Designing a minibinder against a glutaredoxin domain-containing protein

Our target is a glutaredoxin domain-containing protein from Bacillaceae.

Target sequence: MKPILYTIDGCVECFQVRRHLLTANIEFREKNLLKDRKSATEVFTLVGEVIAPVFVDGEKIVKGLDICHL

Starting binder sequence: GRSVEVIDIDVKVEEEDGKYYYRLKYIIEVEKDGNTYILTFWISVERDEELTEEELQELVEKYQREFVDIAKVIVGF

Folding the sequences together gives this model.
């Protein structure tokens, strides 16, 4: 299954990590918390708050700009 | 009963390299069926120019509406 990148429209960190993932040739599905409200529940369950970006690959969860180290 | 209340909004402005960063944090309390949920929401927004007071208020209100709606979904309103 492809990794998931959770994003919020207007989020500056989301833009930065998306660019990194594309440049690093890391495939992912994107779930936008403002367009898909159920994805916000997924983020809350995973990390205990509603934040973006969050990158999920199987059991691996990476938050924020740490995603740029992948 | 049920209710949704924004109980705190924190707004910070940072300037870096000629850009302005607005760091918004919302704490939203939801009460449903005798249970209380405290939900935290974050967003950081970049702008090329400093926002006016009116523009900042509009930005804060925009994400407040979005996050209140999300809080309802998470709790199951």
């Amino acid at each position: 299954m492809k990794p998931i990148l959770y994003t919020i429209d207007g989020c500056v960190e989301c833009f930065q990590v998306r660019r990194h993932l594309l440049t690093a040739n890391i495939e992912f599905r994107e779930k936008n918390l403002l367009k898909d409200r159920k994805s916000a529940t997924e983020v809350f369950t995973l990390v205990g708050e509603v934040i973006a970006p969050v990158f999920v690959d199987g059991e691996k969860i990476v938050k924020g700009l740490d995603i740029c180290h992948l | 009963g049920r209710s949704v209340e924004v109980i705190d909004i924190d707004v910070k402005v940072e300037e870096e390299d000629g850009k302005y960063y607005y760091r918004l944090k919302y704490i939203i309390e939801v009460e449903k069926d005798g249970n209380t949920y405290i939900l935290t929401f974050w967003i950081s927004v970049e702008r090329d120019e400093e926002l006016t007071e009116e523009e900042l208020q509009e930005l804060v209100e925009k994400y407040q509406r979005e996050f209140v709606d999300i809080a309802k979904v998470i709790v199951g309103f």

All the structures and binding effects we discuss are predicted by computer, and none is a measurement.

We begin with E66Q, in the binder's helix, and it ranks worse than the starting design. The glutamate touches the target's L34 and forms a salt bridge with its R37. Glutamine keeps the leucine contact but, being neutral, loses the bridge, and the binder's D69 loses its own bridge to R37 too. Charge pairing therefore seems to matter here. The starting design remains the parent, our name for the best design so far.

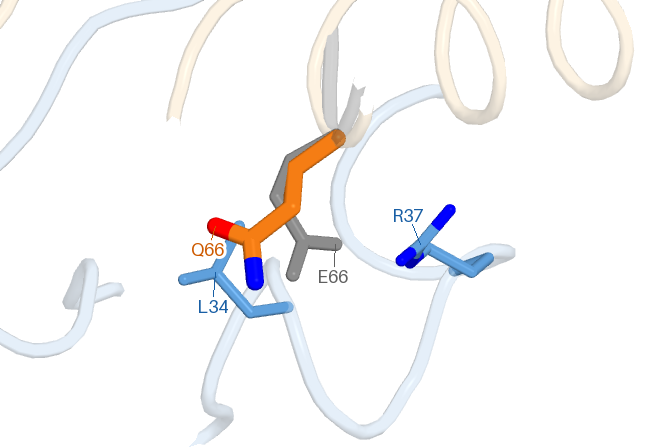
E66Q beside the target's L34 and R37, with the old side chain in gray, the new one in orange and target residues in blue. These views use one predicted model apiece and draw its polar contacts as dashes; the text follows the consensus of the predictions, so the two can differ.

Trial 2 moves to the binder's third strand with T40I, which also ranks worse. Either residue makes a backbone hydrogen bond to the backbone of the target's V50, so the contacts leave this result unexplained.

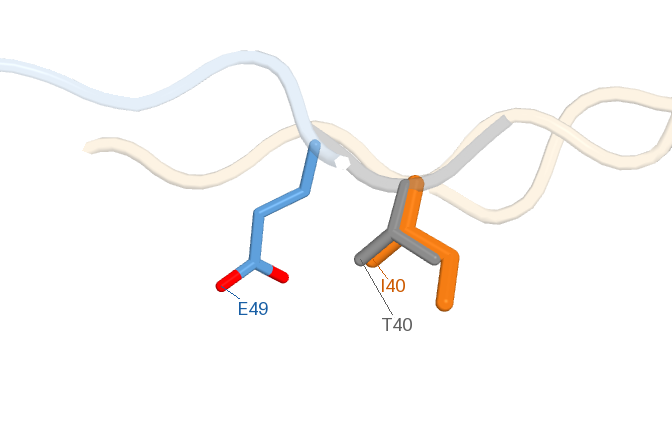
T40I near the target's E49.

Back on the helix, D69R gives a design that ranks worse. Arginine reaches the backbone of the target's L34 with a hydrogen bond, but the target's R37 loses its salt bridges to both D69 and E66 of the binder, along with its contact to I70. A positive charge probably makes a poor neighbor for that arginine.

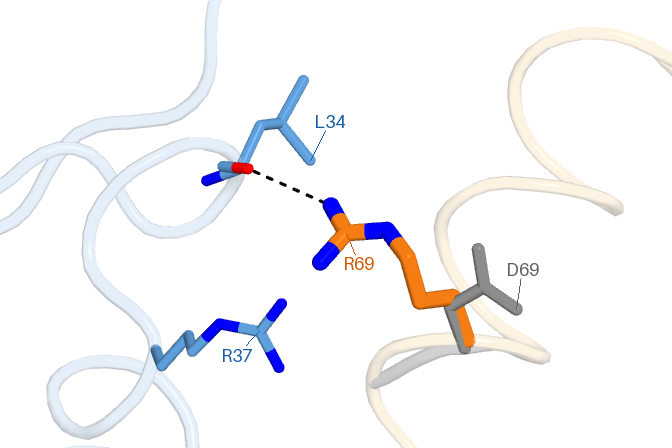
D69R with the target's L34 and R37.

Trial 4 is V73Y, a turn further along the helix, and it ranks about level with the parent. Valine touches the target's R37, and the larger tyrosine reaches K38 as well. Meanwhile the binder's E66 loses its bridge to R37, and I70 loses touch with the same arginine. The gain and the losses may cancel, and we keep valine.

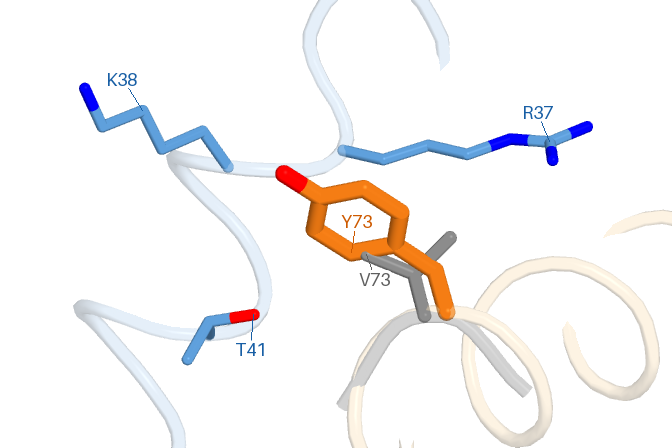
V73Y alongside the target's R37, K38 and T41.

Next door, I74M ranks worse. Isoleucine lies against A40, T41 and F44 on a target helix, and methionine trades T41 for V50. The binder's I70 also shifts, leaving the target's A40 and meeting L33. The branched, less flexible isoleucine may simply fit this surface more closely.

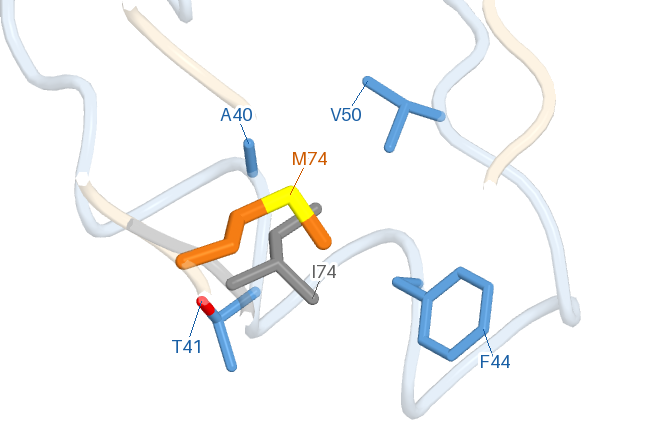
I74M among the target's A40, T41, F44 and V50.

In trial 6 the substitution is F41A, on the third strand, and the design ranks better. Alanine still touches the target's V50, as phenylalanine does. With the ring gone, the binder's F67 and I70 also reach V50, and its T40 meets the target's E49. A plausible reading is that the bulky ring holds its neighbors away from the target. This design becomes the parent.

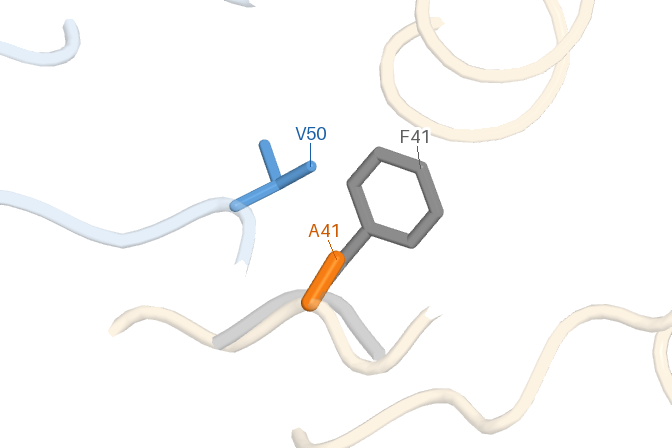
F41A next to the target's V50.

Trial 7 combines W42I on the strand with Y63Q on the helix, and the pair ranks far worse. In the parent, W42 hydrogen-bonds to the target's E49, rests against I51 and pairs its backbone with V50, while Y63 hydrogen-bonds to the backbone of the target's D9. The variant cannot be placed reliably on the target, so we have no new contacts to inspect, and we cannot say which substitution is responsible.

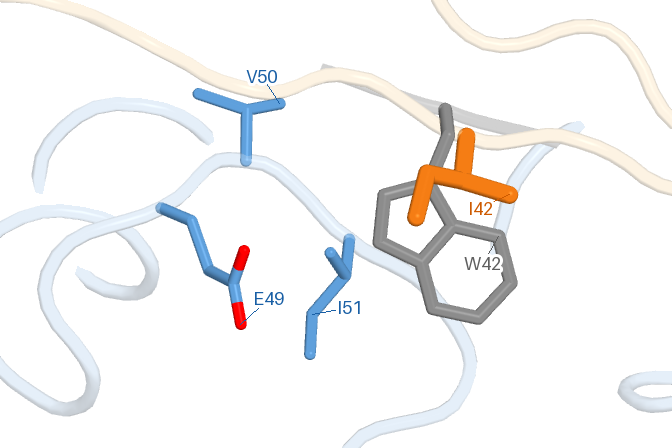
W42I, one of the paired substitutions, with the target's E49, V50 and I51.

With F67R, in the helix, the design ranks far worse. Phenylalanine lies against the target's I8 and V50, both hydrophobic, and the arginine variant yields no trustworthy bound arrangement. The likely difficulty is the cost of burying a charge against a nonpolar surface.

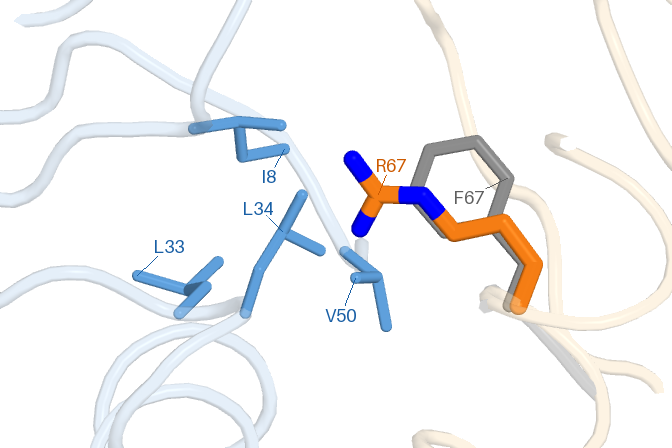
F67R laid onto the parent's pose, with the target's I8, L33, L34 and V50.

Trial 9, D69E, leaves the ranking essentially unchanged. The longer glutamate touches the target's R37 without making aspartate's salt bridge, and the binder's I70 picks up the target's L33. So this particular bridge looks dispensable, and the trouble with arginine here more likely lies in the reversed charge and the disturbance to its neighbors. The parent stays as it is.

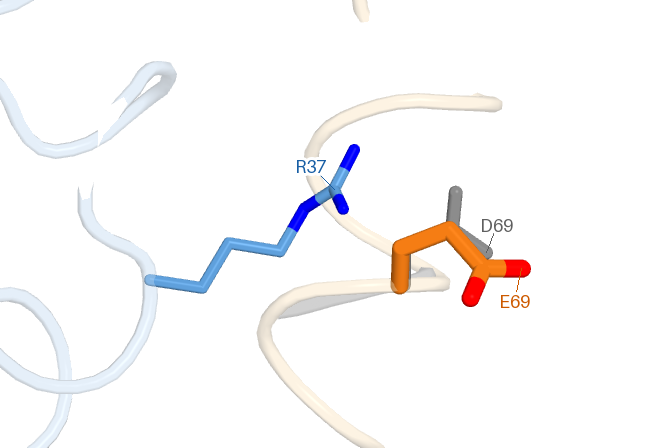
D69E beside the target's R37.

Trial 10 returns to the strand with W42R, and it ranks far better. Arginine preserves both the backbone hydrogen bond to the target's V50 and the contact with I51, and it turns the hydrogen bond with E49 into a salt bridge. Its long hydrocarbon stem can lie on a nonpolar neighbor while its charged tip meets the acid, which probably explains the gain in predicted binding. We carry W42R forward with F41A.

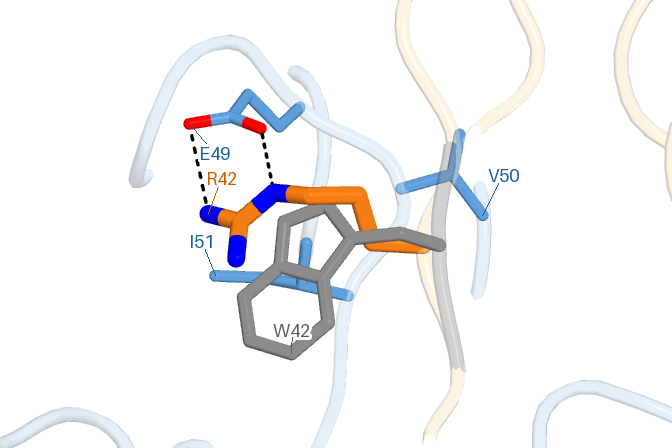
W42R with the target's E49, V50 and I51.

Now L39I on the strand comes together with D69E on the helix, and the combination ranks better. Isoleucine touches the target's F44, just as leucine does. Glutamate again exchanges the salt bridge with the target's R37 for a simple contact, and the binder's I70 again gains the target's L33. Since D69E alone is neutral in trial 9, we might suspect the isoleucine, but that trial has a different parent, so the credit stays with the pair. Both enter the parent.

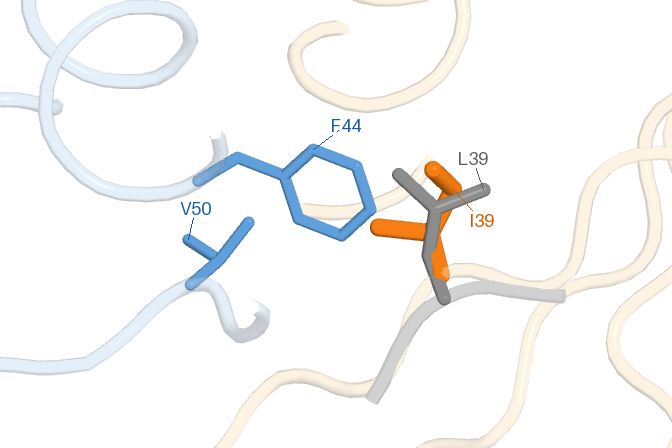
L39I, one of the paired substitutions, near the target's F44 and V50.

Further along the strand, S44M ranks about the same as the parent. The backbone hydrogen bond to the target's V12 survives, and methionine adds contacts with V12 and E13. Extra contact evidently need not improve a design, and serine stays.

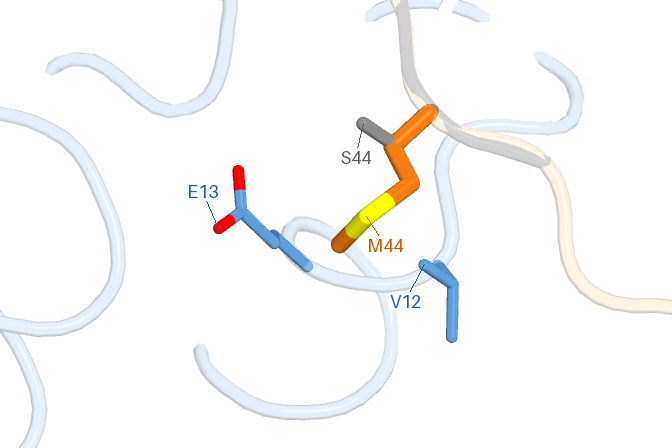
S44M beside the target's V12 and E13.

Trial 13 puts E66F into the helix, and the result ranks worse. Phenylalanine keeps the contact with the target's L34 but cannot form the salt bridge to R37. The binder's E69 and I70 both lose touch with that arginine, and I70 also leaves the target's L33. A polar and an aromatic replacement have now both fallen behind glutamate, which points to its charge as the useful feature.

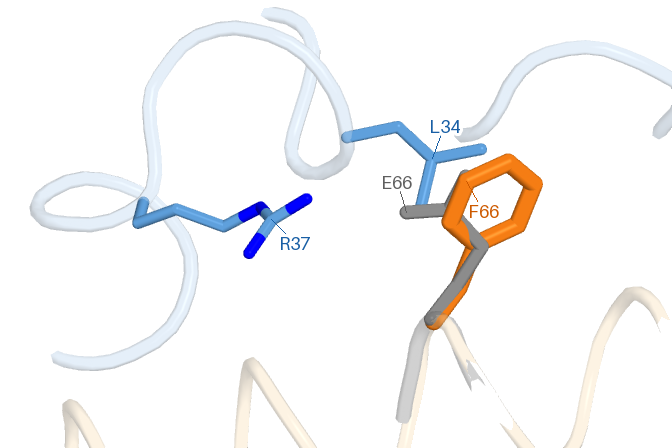
E66F with the target's L34 and R37.

The strand substitution I38E makes no real difference to the ranking. Either side chain only grazes the target's F44, so even a large change in chemistry presumably has little to act on. We retain isoleucine.

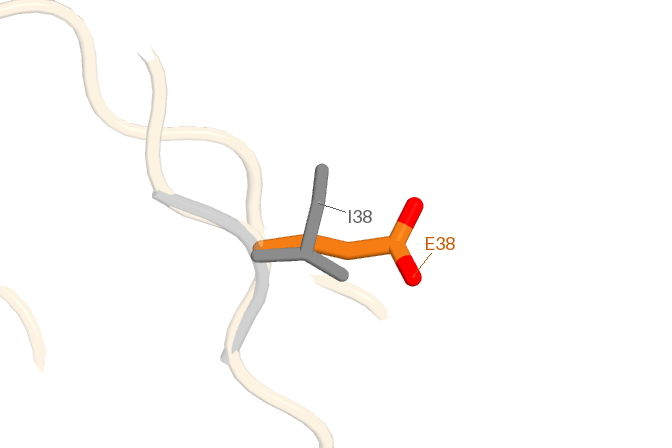
I38E, with no target residue near enough to be drawn.

Trial 15 applies T40I to the current parent, and the two rank about equally. Threonine and isoleucine each touch the target's E49 and make the backbone hydrogen bond to V50. Recall that this substitution ranks worse in the starting design, so its effect seems to depend on the surrounding residues. It is not carried forward.

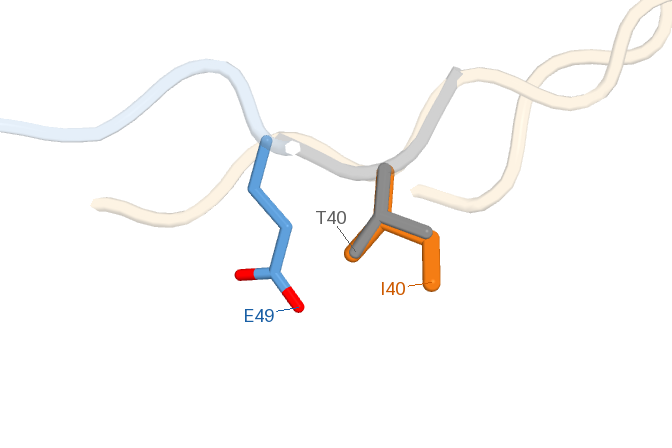
T40I in the current parent, near the target's E49.

Trial 16 pairs A41Y on the strand with Y63T on the helix, and it ranks far worse. In the parent, A41 touches the target's V50 and Y63 hydrogen-bonds to the backbone of the target's D9. The variant's position on the target is too uncertain for us to read its contacts. A ring at binder position 41 may bring back crowding, and threonine may be too short to reach D9, but the trial cannot separate these ideas.

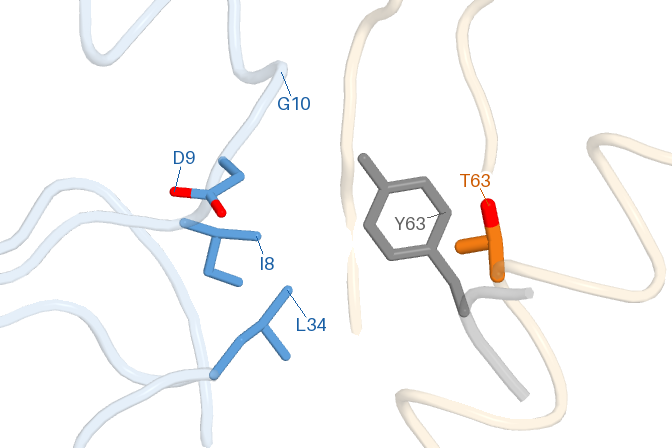
Y63T, one of the paired substitutions, with the target's I8, D9, G10 and L34.

The best design overall is the one from trial 11, carrying L39I, F41A, W42R and D69E. It ranks far better than the starting design, and its interface is predicted with confidence.

Final binder sequence: GRSVEVIDIDVKVEEEDGKYYYRLKYIIEVEKDGNTYIITARISVERDEELTEEELQELVEKYQREFVEIAKVIVGF

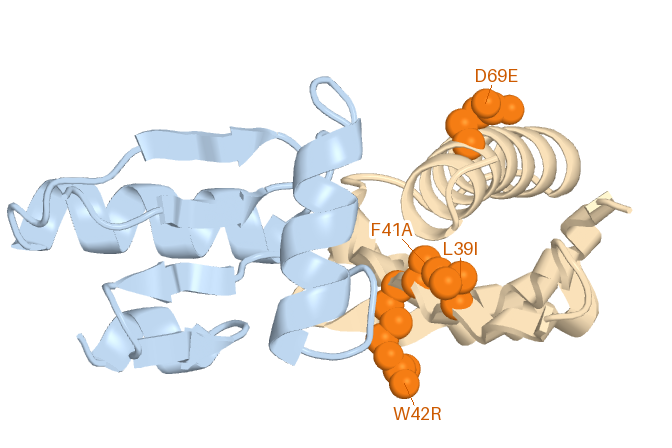
The whole final complex, with the target in pale blue, the binder in pale orange and the side chains that differ from the start as orange spheres.

So what does this target want from a binder? The predictions favor a strand whose backbone pairs with the target's V50 through binder positions 40 and 42, and with the target's V12 through position 44. On that strand they favor a small side chain at 41, which appears to let the helix close onto V50, and arginine at 42, serving both E49 and I51 of the target. Isoleucine at 39 covers the target's F44, and isoleucine at 43 meets its I8 and C11.

On the binder's helix, they favor phenylalanine at 67 against the target's I8 and V50, and isoleucine at 74 against its A40, T41 and F44, with the binder's I70 filling the space between. Facing the target's R37, they prefer glutamate at 66 and accept either acid at 69.

They argue against removing the negative charge at binder position 66, placing arginine at 67 or 69, or putting a bulky ring at 41. Tyrosine at 63 is prudent to keep, although it is only ever replaced alongside another substitution. Larger side chains at 44 and 73 reach more of the target, but those tried bring no predicted gain in binding.